Client: A phenylalanine near the target's N-terminus meets all three binding loops of this nanobody. The target is a tRNA methyltransferase from Bacillaceae, possibly just one domain of it.

Target sequence: MKIFENIVNHKVNNITGEELLKYAEPFKLEITKSQANKIAQYLRSTKVNIFDDKERVVLVKEIAKIAGPETAKEVNKLFVLFTKDKKK

Starting nanobody: EVQLLESGGGLVQPGGSLRLSCAASGFIFLLSIMSWVRQAPGKGPEWVSAILVLFGLTDYADSVKGRFTISRDNSKNTLYLQMNSLRAEDTAVYYCAKNRGVDPHAIEYRGQGTLVTVSS

Modelled complex:
């Protein structure tokens, strides 16, 4: 059941700034290269479990510090959609 | 509503190749895990492969590793299964599926299926 959770966390925690920009583009997130690199460095140093609500909240707050509250709000919406089993 | 429409099935000789397609709509494709599941005549469903669409991370059943490739085109909301080196035991109805959450085996929705027959 949690096999993909481990794979997702591993990918997230090893993401490069370049990959982050690539994955963010379809969602129209306004993230600069510098901001993406800082977020990627934070992820690599912290080893976040994005499926843990408390750890995800901490990550979203760090994103707000790096890239601003509007970007963090949009990212949080995507995290919620991605991590929860939702019906329409 | 979630809609999944498979195509590309048909009759192929052993050793041949076939590419299945699945047009997806009614959900955010990029935030999903998509799967192929097959059901041979008189047998239960068998999980074949899954892809984490956003990152392109894949997993395969041992029976198809090295022969089948799952992929997607995010601009077309389309899932693919490239099947090479086909064998008679690959004969089945193949279903495109949307997974529940991040479990590659937990199927939430599936399409009507497309028949693949591998026979001489």

Consultant: That residue is Phe4, on a largely helical, hydrophobic surface. Numbering runs sequentially along each chain, with no antibody scheme. All structures and binding changes here come from computation, not measurement.

Client: The first mutant is I28V. The binder's Ile28, in CDR1, only grazes target Leu81. What happens?

Consultant: Predicted affinity is essentially unchanged, so the start remains the running best. Val28 makes no stable contact, and binder Asp59 and Arg100 lose their packing against target Phe4 and Asp85. Position 28 seems peripheral.

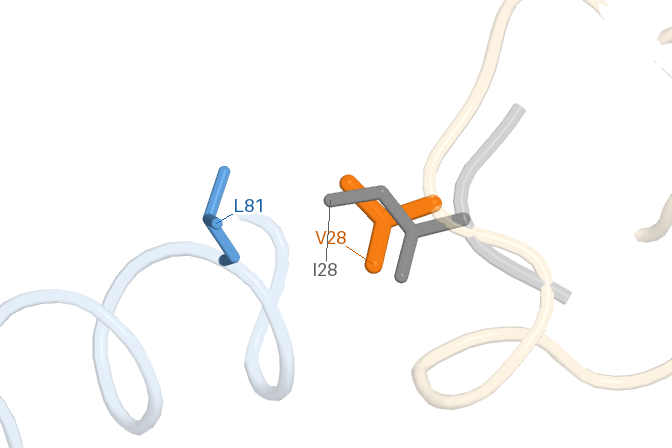
I28V beside target Leu81, with the old side chain gray, the new one orange and target residues blue. Here and below, any dashes link polar atoms that lie close in one sampled model; the description keeps to bonds found in a majority of the models.

Client: What about G101N/P104W in CDR3? Gly101 brushes target Asp85, and Pro104 rests on target Phe4.

Consultant: The calculation has no real preference, and neither is kept. Asn101 hydrogen-bonds to the backbone of target Leu81, while Trp104 finds no steady partner. Binder Val102 trades target Phe51 for Phe4, and binder Leu57 and Asp59 lose packing. Gains and losses may cancel.

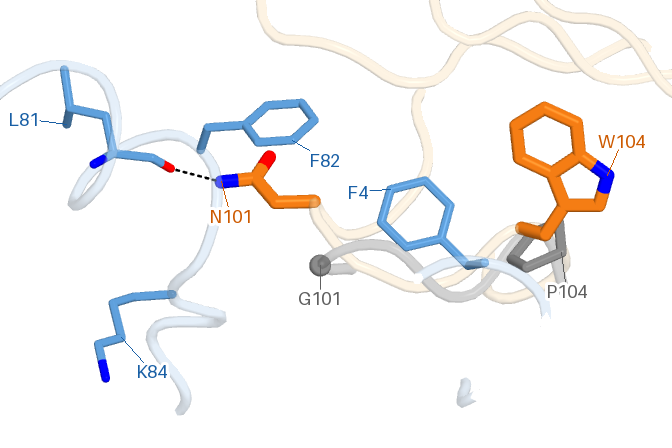
G101N/P104W with target Phe4, Leu81, Phe82 and Lys84.

Client: And V102S? Val102 lies against target Glu5 and Phe51.

Consultant: The predicted effect is neutral, so valine stays. Ser102 still meets Phe51 and hydrogen-bonds to Glu5, perhaps making up for its smaller nonpolar surface.

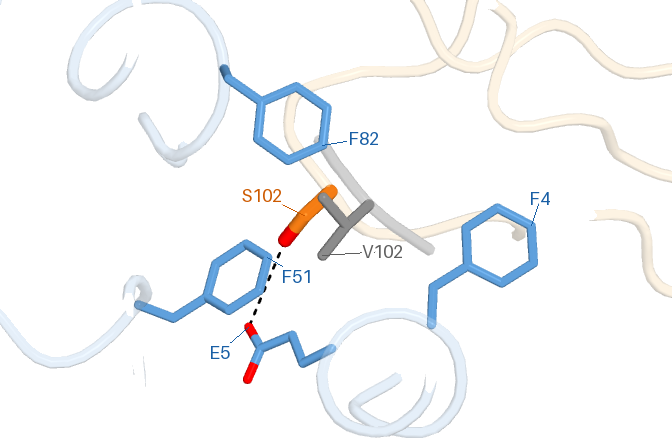
V102S with target Phe4, Glu5, Phe51 and Phe82.

Client: How does L30F/L31V fare? In CDR1, Leu30 touches target Pro26 and Phe27, and Leu31 touches target Phe27 and Leu81.

Consultant: It is strongly disfavored by the calculation, and both leucines stay. No reliable binding arrangement emerges. Enlarging one side chain while shortening its neighbor may spoil the fit around Phe27, but their effects cannot be separated.

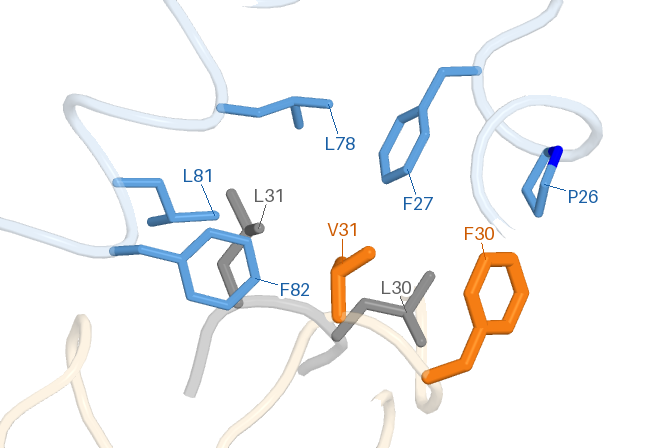
L30F/L31V with target Pro26, Phe27, Leu78, Leu81 and Phe82.

Client: In CDR2, Leu52 contacts target Phe4 and Phe82. What does L52I do?

Consultant: Predicted affinity increases, making this the running best. Ile52 keeps Phe82 and meets target Ile7 and Val8 in place of Phe4. Branching nearer the backbone probably suits this hydrophobic helix face.

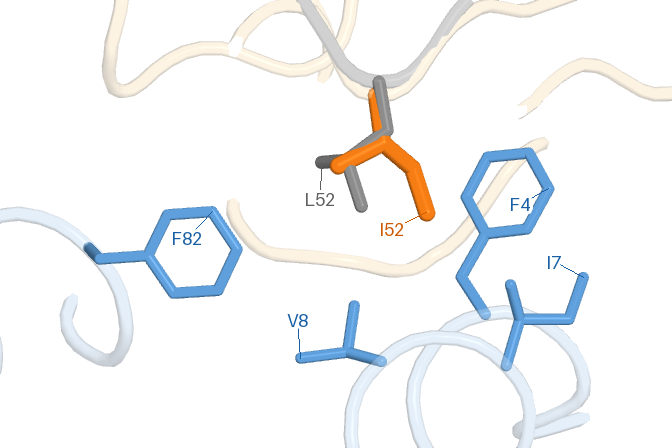
L52I with target Phe4, Ile7, Val8 and Phe82.

Client: And L54Y/G101E? Leu54 in CDR2 sits against target Tyr23 and Phe27, while Gly101 skims target Asp85.

Consultant: The pair underperforms badly in silico and is dropped. The binder's placement is uncertain. Tyrosine might crowd the aromatic rings, or glutamate might repel Asp85 or restrict the loop.

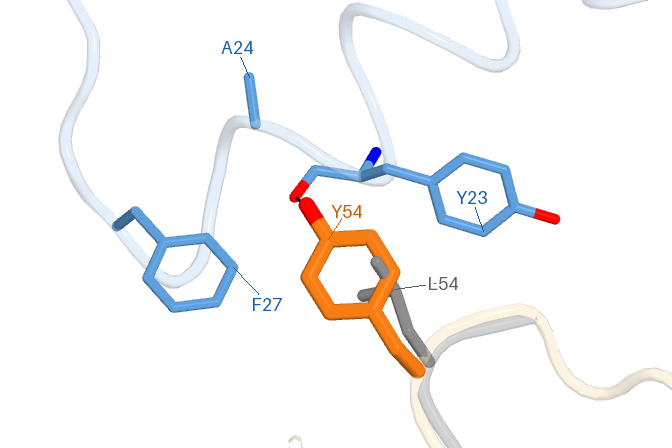
L54Y with target Tyr23, Ala24 and Phe27.

Client: What about I52M? Ile52 currently meets target Ile7, Val8 and Phe82.

Consultant: The predicted effect is strongly negative, so Ile52 stays. Met52 reaches target Phe4, Val8 and Phe82. Binder Ala50 loses Phe4, while binder His105 gains target Met1. The longer, flexible chain may fit less snugly than a compact, branched one.

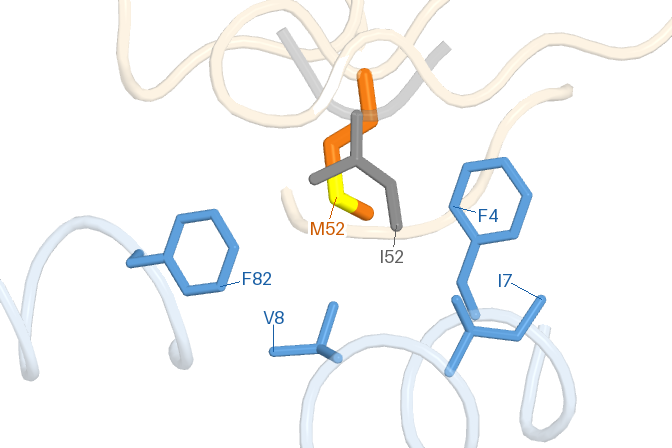
I52M with target Phe4, Ile7, Val8 and Phe82.

Client: L30K replaces the leucine lying on target Pro26 and Phe27. How does it compare?

Consultant: Predicted affinity decreases, and leucine is retained. Lys30 touches the same residues, so the likely cost is placing a charge beside nonpolar rings.

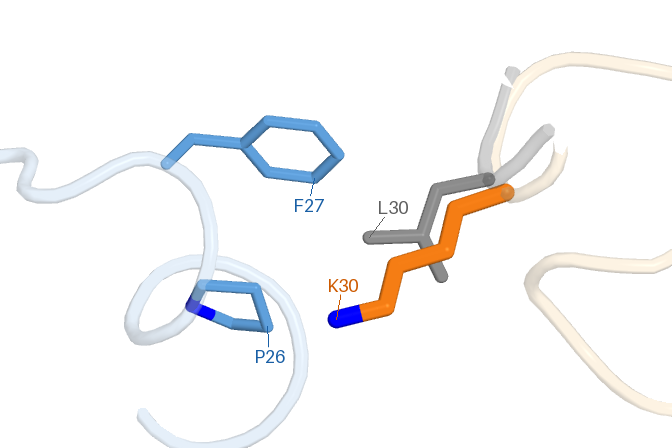
L30K with target Pro26 and Phe27.

Client: And R100F? Arg100 in CDR3 leans on target Asp85, its salt-bridge partner in the starting design.

Consultant: It performs about equally in silico and is not kept. Phe100 lies against target Lys86 instead, suggesting that a positive charge is dispensable here.

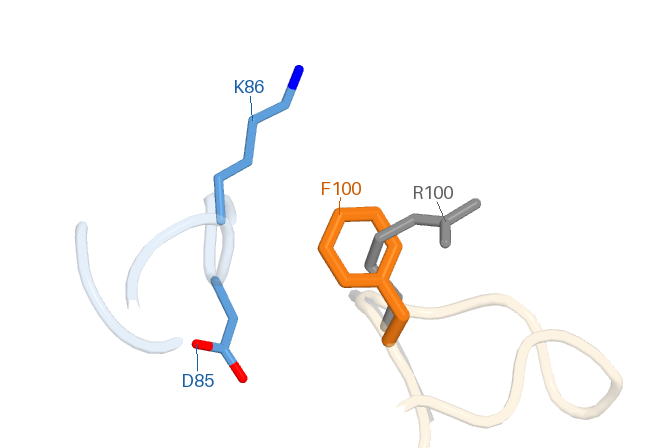
R100F with target Asp85 and Lys86.

Client: What of L54I/D103K? Leu54 contacts target Tyr23 and Phe27, and Asp103 in CDR3 just reaches target Met1.

Consultant: This mutant is favored by the calculation and becomes the running best. Ile54 keeps both aromatic partners, while Lys103 only grazes target Phe4 and Asp85. Isoleucine may fit the rings better, but this comparison cannot credit either replacement alone.

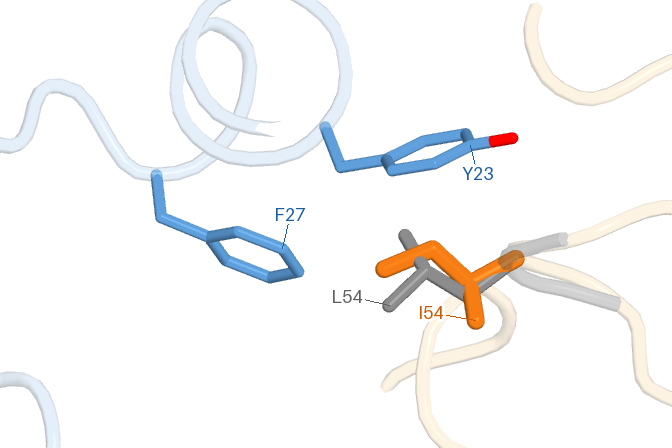
L54I with target Tyr23 and Phe27.

Client: How about L31I/V102L? Leu31 meets target Phe27 and Leu81, and Val102 now meets target Glu5, Phe51 and Phe82.

Consultant: Predicted affinity decreases sharply, so neither is carried forward. Ile31 adds Phe82, and Leu102 exchanges Glu5 for target Val8. Binder Trp47 and Ile52 gain target Met1 and Phe4, respectively. These contacts do not explain the decline.

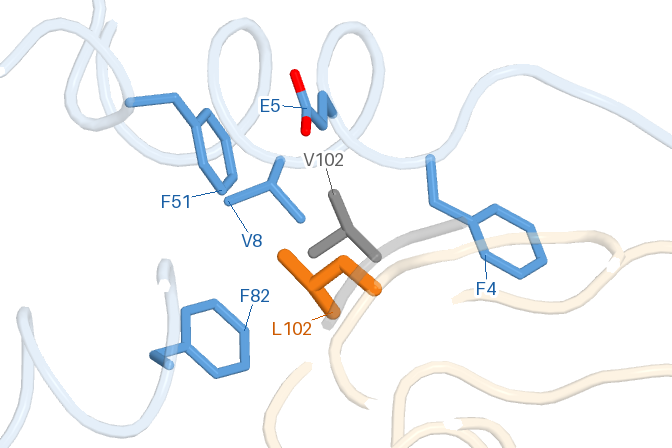
V102L with target Phe4, Glu5, Val8, Phe51 and Phe82.

Client: Phe55 in CDR2 nestles against target Lys11 and Tyr23. What does F55Y do?

Consultant: It is heavily disfavored by the calculation, and Phe55 stays. The modelled complex is too uncertain to assign contacts. The added hydroxyl may lack room or a hydrogen-bond partner.

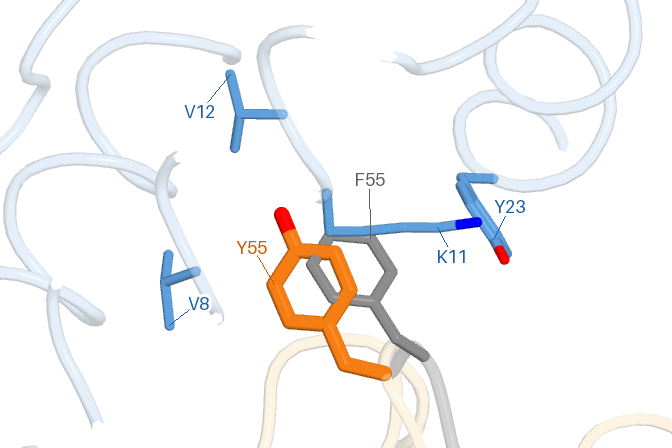
F55Y with target Val8, Lys11, Val12 and Tyr23.

Client: And L57R, in the same loop? Leu57 lies along target Ile7 and Lys11.

Consultant: The predicted effect is large and negative, so leucine remains. There is no trustworthy pose to inspect, but arginine plausibly disrupts hydrophobic packing and brings a like charge near Lys11.

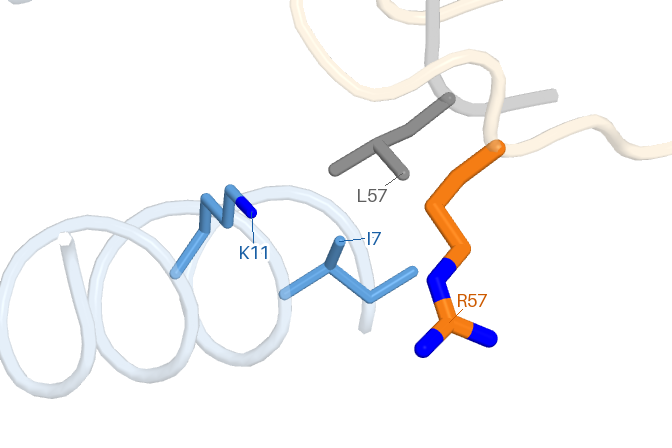
L57R with target Ile7 and Lys11.

Client: What about I33L/P104Q? Ile33 in CDR1 and Pro104 both touch target Phe4.

Consultant: It outperforms the running best in silico and takes its place. Leu33 keeps Phe4, while Gln104 rests against target Asp85 and hydrogen-bonds to it. Binder Leu31 gains target Phe82, and binder Trp47 gains target Met1. Binder Ile52 shifts from target Ile7 and Val8 to Phe4, and binder Arg100 stops packing against Asp85. The interface seems to resettle, and either replacement could be responsible.

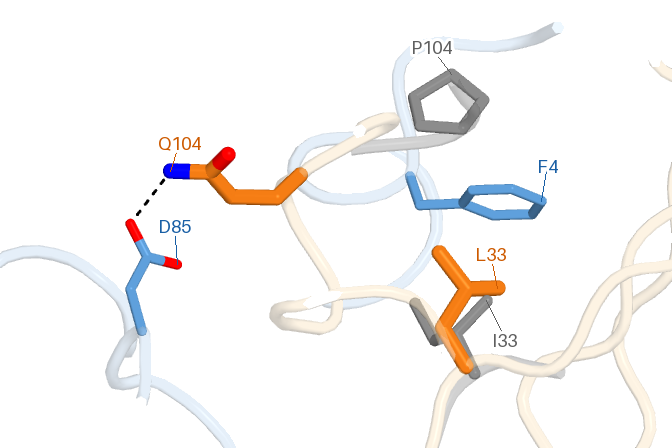
I33L/P104Q with target Phe4 and Asp85, the old binder laid onto the new pose.

Client: And I52M/L57I? Here Ile52 contacts target Phe4 and Phe82, and Leu57 contacts target Ile7.

Consultant: Predicted affinity decreases, and the pair is set aside. Met52 adds target Val8, and Ile57 keeps Ile7. However, binder Arg100 and Gln104 lose hydrogen bonds to the target's Lys88 backbone and Asp85, and binder Lys103 leaves target Glu5. Methionine is suspect given its earlier result, though Ile57 may contribute.

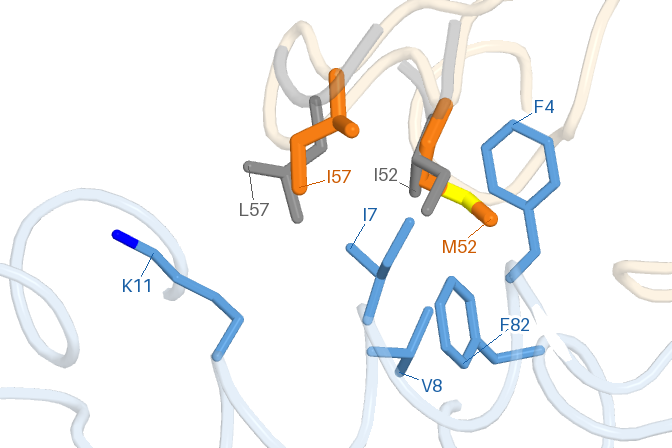
I52M/L57I with target Phe4, Ile7, Val8, Lys11 and Phe82.

Client: How does F55P fare? Phe55 still rests on target Lys11 and Tyr23.

Consultant: It underperforms by a wide margin in silico, so phenylalanine stays. Pro55 keeps both partners, but binder Asp59 and Arg100 lose hydrogen bonds to the target backbone at Lys2 and Lys88. Proline probably fills less of the space and may distort the loop.

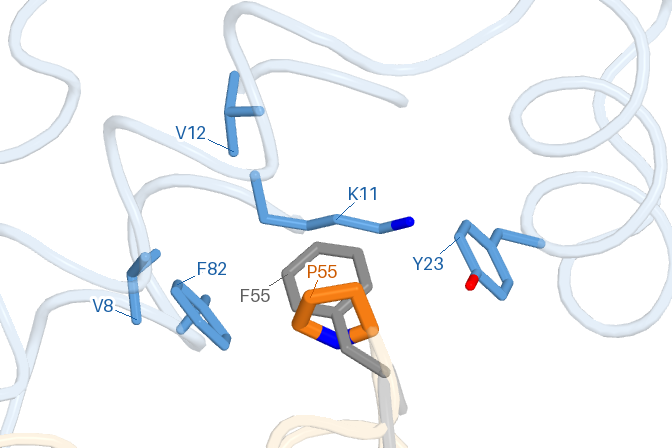
F55P with target Val8, Lys11, Val12, Tyr23 and Phe82.

Client: K103D restores the starting residue. Lys103 now lies against target Glu5 and Phe51. What follows?

Consultant: The predicted effect is positive, giving a new running best. Asp103 merely brushes target Met1. Binder Ile52 regains target Ile7 and Val8, and binder Arg100 regains target Asp85, while binder Trp47 and Asp59 release target Met1 and Lys2. The benefit may therefore be indirect. It also suggests that Ile54 drove the L54I/D103K gain, although the background has since changed.

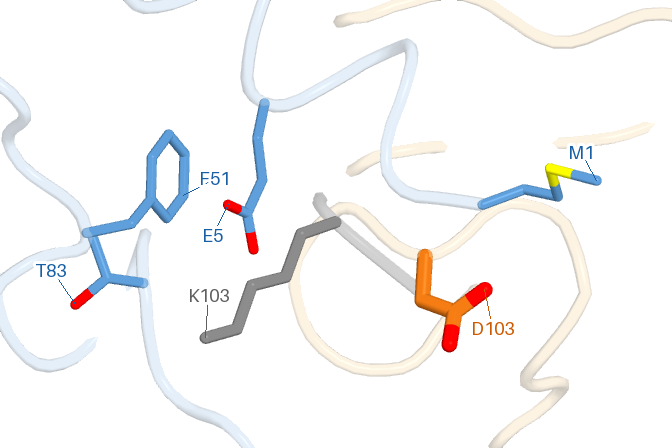
K103D with target Met1, Glu5, Phe51 and Thr83.

Client: Q104P also restores a starting residue. Gln104 now sits against target Phe4. What happens?

Consultant: This is disfavored by the calculation, so Gln104 stays. Pro104 touches Phe4 too, leaving the contacts uninformative. Glutamine may offer useful flexibility or polarity, and here its advantage over proline is isolated from Leu33.

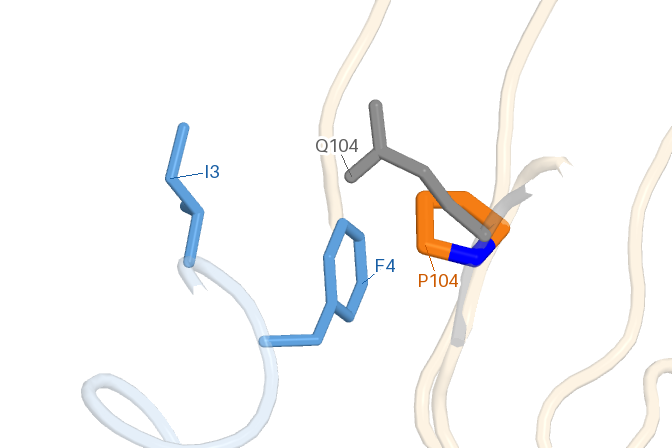
Q104P with target Ile3 and Phe4.

Client: Which design is best overall?

Consultant: The one carrying I33L/L52I/L54I/P104Q. It far outperforms the start in silico, and its interface is predicted with confidence.

Its sequence is: EVQLLESGGGLVQPGGSLRLSCAASGFIFLLSLMSWVRQAPGKGPEWVSAIIVIFGLTDYADSVKGRFTISRDNSKNTLYLQMNSLRAEDTAVYYCAKNRGVDQHAIEYRGQGTLVTVSS

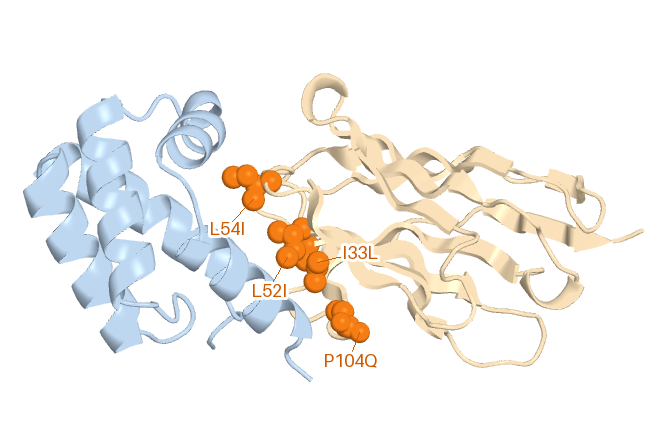
The whole final complex, with the target pale blue, the binder pale orange and side chains that differ from the start as orange spheres.

Client: So what does this target want from a binder?

Consultant: The predictions favor a closely fitted hydrophobic surface. Target Phe4 is surrounded by binder Leu33, Trp47, Ala50, Ile52, Asp59, Val102 and Gln104. At binder position 52, which also reaches target Ile7, Val8 and Phe82, isoleucine is preferred over leucine and especially methionine.

Around target Phe27, they favor aliphatic side chains: leucines at binder positions 30 and 31, and probably isoleucine at 54. Binder Phe55 supplies an unsubstituted ring against target Lys11, Val12 and Tyr23, with binder Leu57 covering target Ile7 and Lys11.

CDR3 appears more tolerant of polarity. Glutamine is favored over proline at 104 and aspartate over lysine at 103, while serine is accepted at 102. Its Arg100 lies against target Asp85 and Lys86, and its Gly101 forms a backbone hydrogen bond with target Lys84.

The predictions argue against positive charges at binder positions 30 and 57, tyrosine or proline at 55, and the pairs L30F/L31V, L54Y/G101E and L31I/V102L. Side-chain shape seems to matter more than added contacts, so even conservative replacements deserve individual checks.